Student: A lone phenylalanine sits among the aliphatic and polar side chains of this mostly helical site. It belongs to a Syntaxin N-terminal domain-containing protein from Pentapetalae.

The target: MSFQDPGRSSGPRRGNVNGKQDPTQAMASGIFQINTAVSTFQRLVNTLGTPKDTPELRDKLHKTRLHIGQLVKDTSAKLKQASETDH

The starting minibinder, our first template: NPNNVERARLAPPTRAFLRKINRRIRYLKRARAGTSSGRRRSRASTELGHLESGRASLNLRLALLEKEQAADDAAQ

Here is the predicted structure of the unmutated complex.
């Protein structure tokens, strides 16, 4: 039994051999990461005002919000790139 | 309510991103319908699958945020 799943992709980036810059796979990875980061943000917000509310937690909340902003920016660019790709 | 302040900071950028997803979905459905290329139809369908799944997940996240916001407002 193994917790490391050899060859498992935590998104399209590791198992993708369709093309090294496939915009569809990059966009899918971005959306997955946004969903994960939003879930993390929601959990951190629900921790505010509890005994686990520490300066470190509030720093993580801030950084997660900035990370979501960057992910949205990057993934929006990938959506645009996908729409501009010619076949 | 400091929790609701944070929830309010997240909702607008998430909704803006959802609008971009919806715009892309509409474009892809039209492009898929208008092409005779099987390859282009297959690529559009693959991207639509990712977009529609992502949209569903993010809408669920927004609905949870709104539910939590209303619950915290009612407790005040």
């Amino acid at each position: 039994m193994s917790f490391q799943d050899p060859g498992r992709s935590s998104g399209p980036r590791r198992g993708n051999v369709n093309g090294k810059q496939d915009p569809t796979q990059a966009m899918a990875s971005g959306i997955f990461q946004i969903n994960t980061a939003v879930s993390t943000f929601q959990r951190l917000v629900n921790t505010l005002g509890t005994p686990k509310d520490t300066p470190e937690l509030r720093d993580k909340l801030h950084k997660t919000r900035l990370h979501i902003g960057q992910l949205v920016k990057d993934t929006s660019a990938k959506l645009k790139q996908a729409s501009e790709t010619d076949h | 309510n400091p929790n609701n302040v944070e929830r309010a900071r997240l909702a607008p950028p998430t909704r803006a991103f959802l609008r971009k997803i919806n715009r892309r979905i509409r474009y892809l459905k039209r492009a898929r319908a208008g092409t005779s290329s099987g390859r282009r139809r297959s690529r559009a369908s693959t991207e639509l699958g990712h977009l529609e799944s992502g949209r569903a997940s993010l809408n669920l996240r927004l609905a949870l945020l709104e539910k939590e916001q209303a619950a915290d407002d009612a407790a005040q």

Tutor: That is target F41, and the binder lays two helices across the site. All structures and outcomes here are computed by a prediction model, so real binding may differ.

Student: What does E6S/E68P do?

Tutor: The modelled interaction gets much weaker. In the binder's first helix, S6 trades target V45 and L61 for F41. In the second, P68 loses the hydrogen bond to target N46, and proline may also strain the helix.

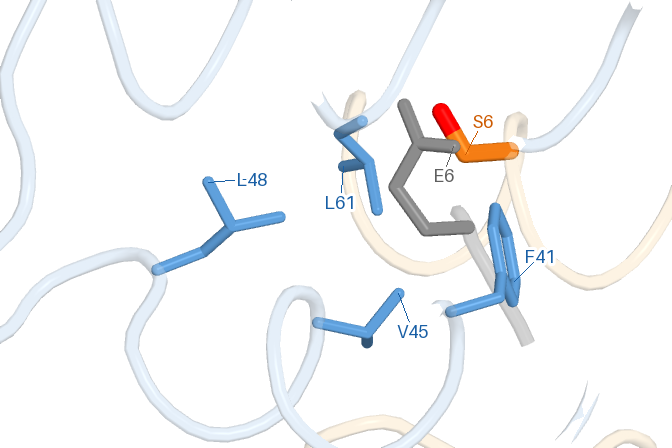
E6S near target F41, V45, L48 and L61, with the old side chain gray, the new one orange and the target's residues blue. In every panel, a dashed line is a polar contact in that particular model; some don't hold up in repeat predictions, and the text doesn't count them.

Student: And R24Y/L64I?

Tutor: The predicted effect is negative. Y24 keeps target L79 and A82 but exchanges S83 for M27, while binder E47 loses M27, so the ring may crowd its neighbor. Position 64 only grazes target Q42 either way.

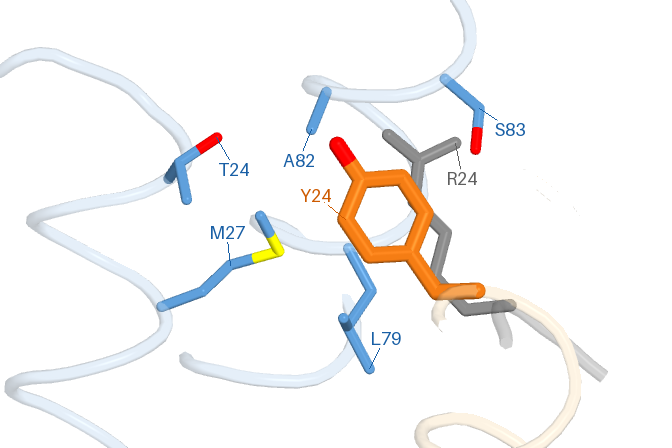
R24Y with target T24, M27, L79, A82 and S83.

Student: How about F17L/L58M?

Tutor: It is predicted to bind more weakly. Binder F17 spans a hydrophobic patch of target I31, I34, V72, T75 and L79, while the smaller leucine reaches only V72 and T75. M58 trades packing on target N35 for a backbone hydrogen bond.

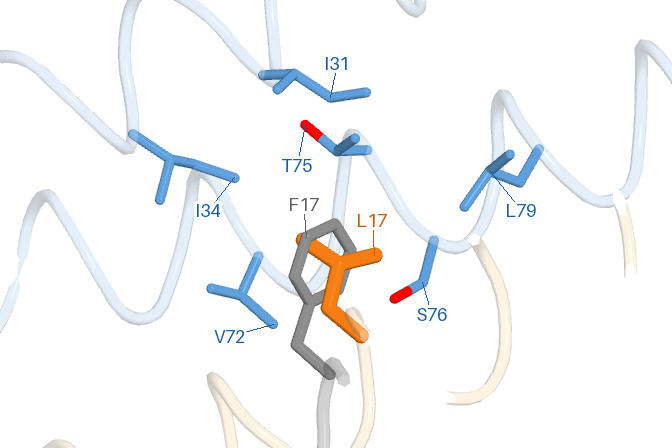
F17L with target I31, I34, V72, T75, S76 and L79.

Student: What about R9Y/R43G?

Tutor: The modelled interaction weakens. Y9 still lies against target R65 and removes a pairing of like charges, which ought to help. Position 43 has no lasting target contact, but glycine may loosen the second helix, where E47 loses target T24.

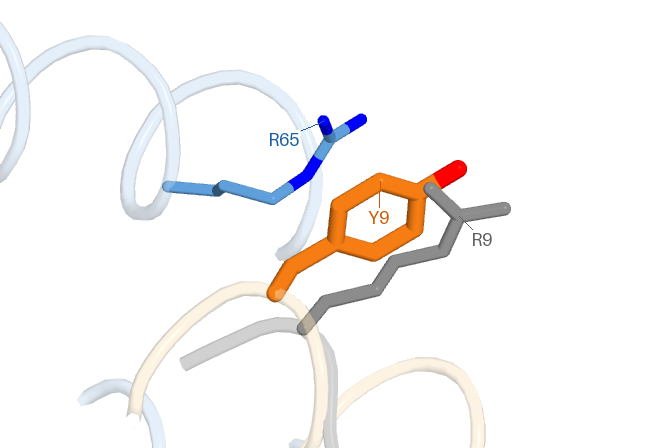
R9Y with target R65.

Student: And R40N/E47Y?

Tutor: Predicted binding is weaker. Position 40 stays off the target. Y47 gives up target T24, keeps M27, hydrogen-bonds to the L79 backbone and reaches A82, perhaps displacing binder R24, which loses that contact.

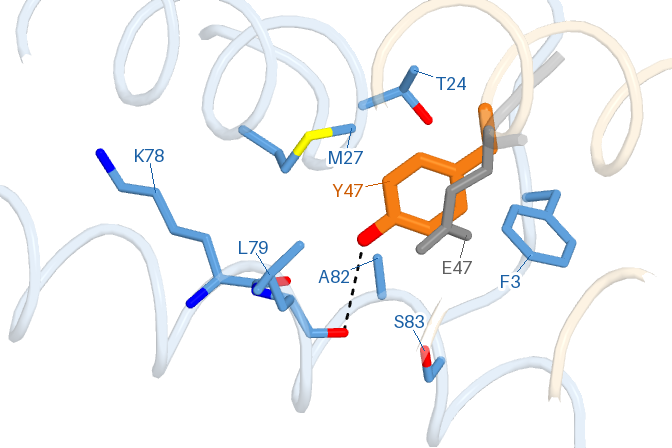
E47Y with target F3, T24, M27, K78, L79, A82 and S83.

Student: What happens with E6D/F17H?

Tutor: The predicted effect is strongly negative, and the model cannot place the binder reliably. Histidine is probably too polar for the patch under F17, though the shorter D6 may contribute.

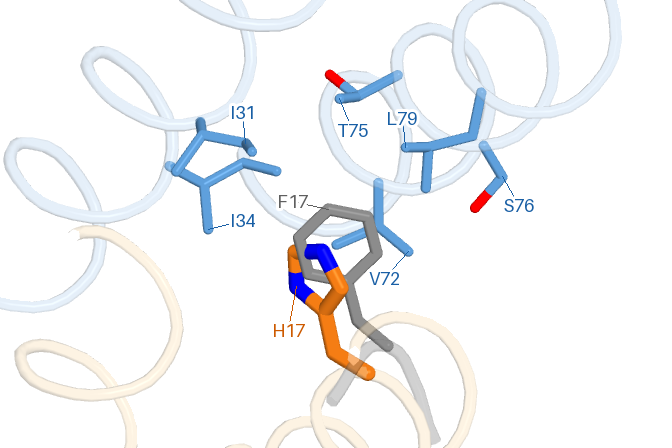
F17H laid onto the template's pose, with target I31, I34, V72, T75, S76 and L79.

Student: And R7S/G54H?

Tutor: This variant is predicted to bind much more weakly. S7 loses arginine's hydrogen bond to target N46 and most of its contact with V45. H54 now presses on target I31 and F32, where glycine left room. Binder E6 and L10 also lose packing, suggesting that the first helix is disturbed.

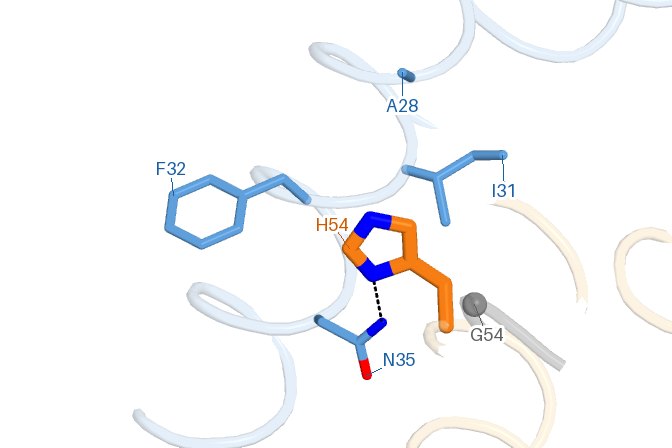
G54H with target A28, I31, F32 and N35.

Student: What does F17W/L51N give?

Tutor: A far weaker modelled interaction, with no trustworthy pose. Tryptophan may be too large for the F17 patch, and asparagine removes the leucine that covered target M27. Either could be responsible.

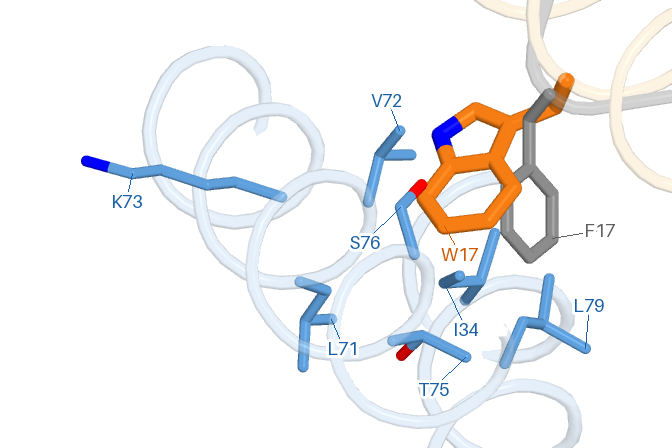
F17W laid onto the template's pose, with target I34, L71, V72, K73, T75, S76 and L79.

Student: How does R24H/S57Y fare?

Tutor: Predicted binding weakens sharply. H24 retains target L79, A82 and S83, and Y57, like serine, only brushes target N35. Binder F17 loses target I31, but other contacts appear, so the contacts explain little here.

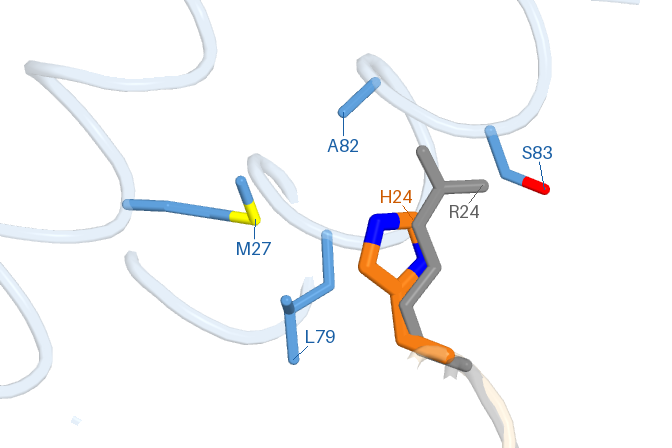
R24H with target M27, L79, A82 and S83.

Student: And E6L/R24L?

Tutor: The modelled interaction gets much weaker, and the binder's placement becomes uncertain. Both swaps replace long, charged side chains at the interface's edges with leucine. Those positions may need reach or polarity, but there are no contacts to check.

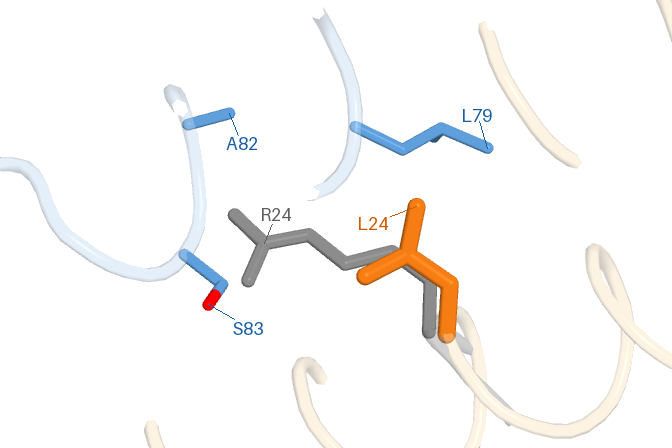
R24L laid onto the template's pose, with target L79, A82 and S83.

Student: What about H50K/E68R?

Tutor: It is predicted to bind more tightly, and becomes the template. K50 rests on target A28 as histidine did, while R68 gives up the hydrogen bond to target N46. The gain may lie between them on the second helix: binder S57 and the G54 backbone now hydrogen-bond to target N35, and binder L58 reaches target I34. Neither swap can be credited alone.

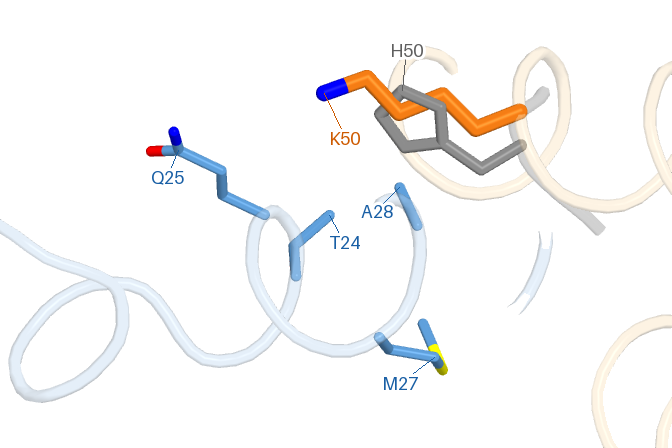
H50K with target T24, Q25, M27 and A28.

Student: From that template, what does N3W/L58Q do?

Tutor: The predicted effect is strongly negative. W3 spreads over target L48, R58 and L61 but loses the hydrogen bond to the V45 backbone. Q58 hydrogen-bonds to target N35 while abandoning I34 and V38, a hydrophobic surface that probably suits leucine better.

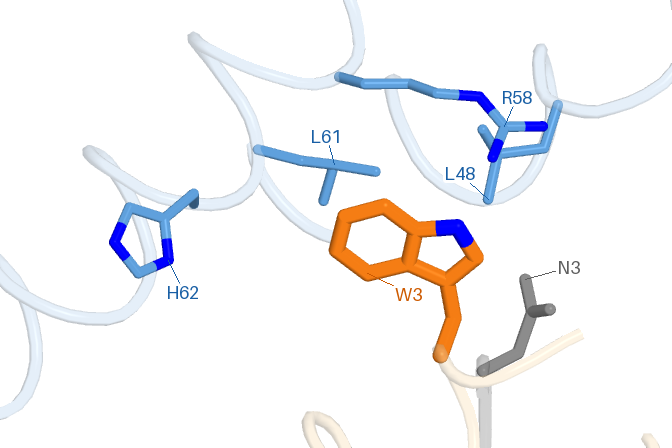
N3W with target L48, R58, L61 and H62, the old binder laid onto the new pose.

Student: And R9V/R68E?

Tutor: The modelled interaction is much weaker. V9 still touches target R65, and E68 regains target N46, but binder S57 and R61 lose hydrogen bonds to target N35, and binder L58 loses target V38. Valine's poor fit in helices may matter. Again, removing the like charge at position 9 brings no net gain.

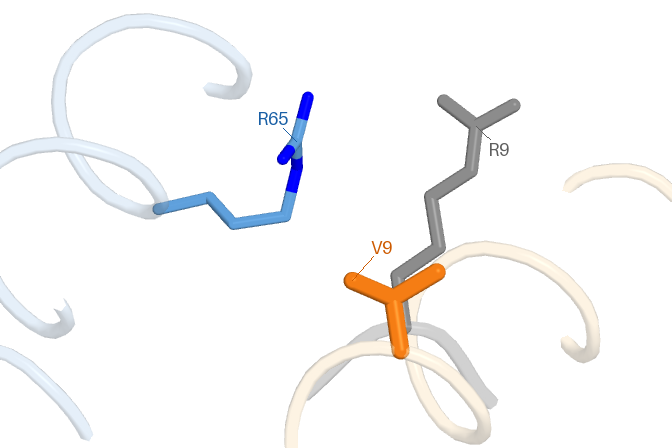
R9V with target R65.

Student: How about F17Y/L58W?

Tutor: Predicted binding falls steeply, and no reliable pose emerges. Tyrosine brings a hydroxyl to the hydrophobic patch, and tryptophan may crowd target I34, N35 and V38. Their effects cannot be separated.

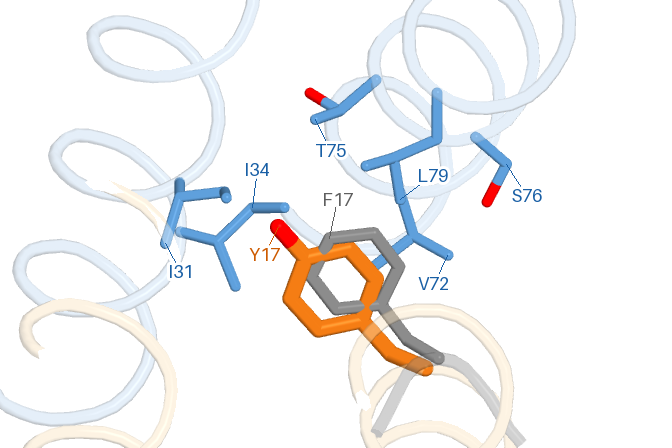
F17Y laid onto the template's pose, with target I31, I34, V72, T75, S76 and L79.

Student: And E6Y/R61K?

Tutor: It is predicted to bind more weakly. Y6 adds packing on target F41, V45 and L48, but loses the salt bridge that E6 makes with target R65 in this template. K61, lacking arginine's branched tip, loses hydrogen bonds to target S39 and the N35 backbone.

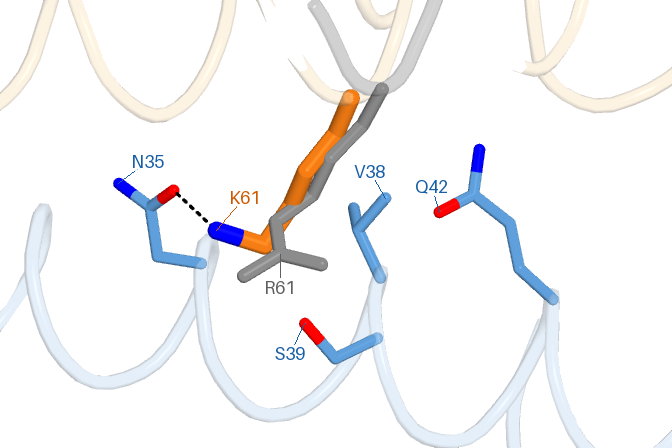
R61K with target N35, V38, S39 and Q42.

Student: What happens with N1S/R61F?

Tutor: The modelled interaction gets stronger, so this becomes the template. The pose shifts, and F61 replaces arginine's hydrogen bonds around target N35, S39 and Q42 with packing on V38, F41, R65 and I68. Binder S53 gains a hydrogen bond to target N35, and binder R9 no longer sits close to the charge of target R65. Position 1, in a loop, has no lasting target contact, so burying the ring is the likelier cause, though it is not tested alone.

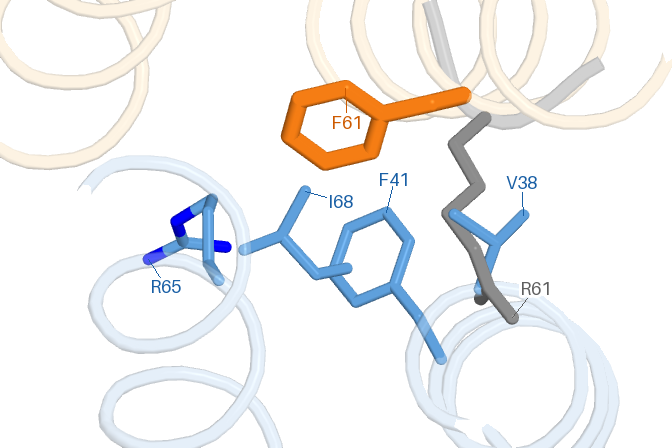
R61F with target V38, F41, R65 and I68, the old binder laid onto the new pose.

Student: And K50H/F61W on that template?

Tutor: The predicted effect is neutral, and the template stays. H50 keeps target A28, and W61 meets the same residues as phenylalanine. A little packing is lost elsewhere, but this spot seems to have room for a larger ring.

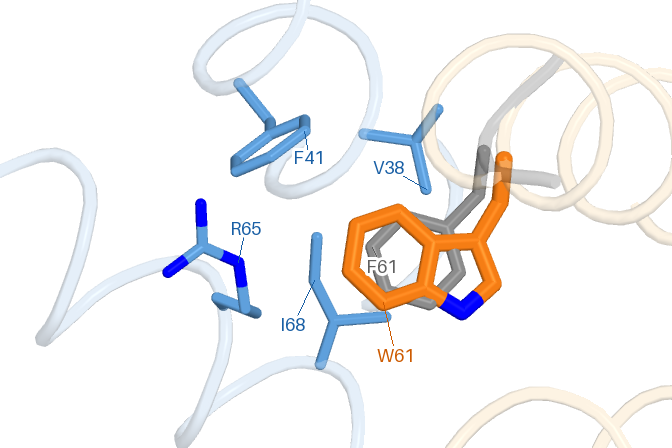
F61W with target V38, F41, R65 and I68.

Student: What does K20Q/Y27F do?

Tutor: Predicted binding is essentially unchanged, so neither swap is kept. Q20 loses packing on target L79 but still hydrogen-bonds to S76, now through its backbone too. F27 rests on target D86 as tyrosine did, suggesting the hydroxyl is dispensable.

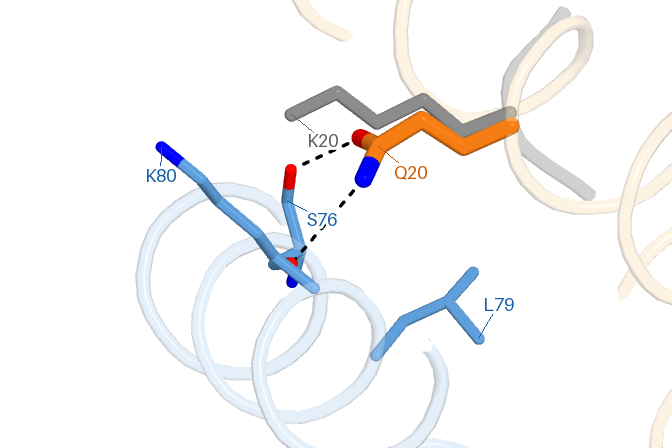
K20Q with target S76, L79 and K80.

Student: Which design is best overall?

Tutor: The one carrying N1S/H50K/R61F/E68R, which has a confident modelled interface and is predicted to bind much more tightly than the start.

Its sequence: SPNNVERARLAPPTRAFLRKINRRIRYLKRARAGTSSGRRRSRASTELGKLESGRASLNLFLALLEKRQAADDAAQ

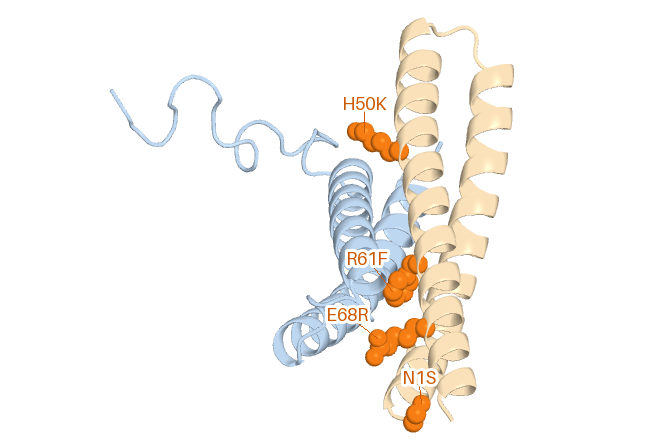
The final complex, with the target pale blue, the binder pale orange and side chains that differ from the start as orange spheres.

Student: So what does this target want from a binder?

Tutor: The predictions favor two aromatic anchors: phenylalanine at binder position 17, over target V72, T75 and L79, and phenylalanine or tryptophan at 61, against target V38, F41, R65 and I68. Binder leucines 51 and 58 cover target M27, I31 and I34, while 60, 64 and 65 extend the packing around target F41.

Polar partners complete the interface: binder S53 and S57 for target N35, lysine or glutamine at 20 for target S76, and arginine at 24 for target S83 and D86. The predictions also favor keeping E6 and R68.

Since the swaps come in pairs, the cautions are inferences. Avoid smaller, larger or more polar replacements for F17, polar residues at 51 and 58, bulk at 54 and 58, and new proline or glycine in the helices.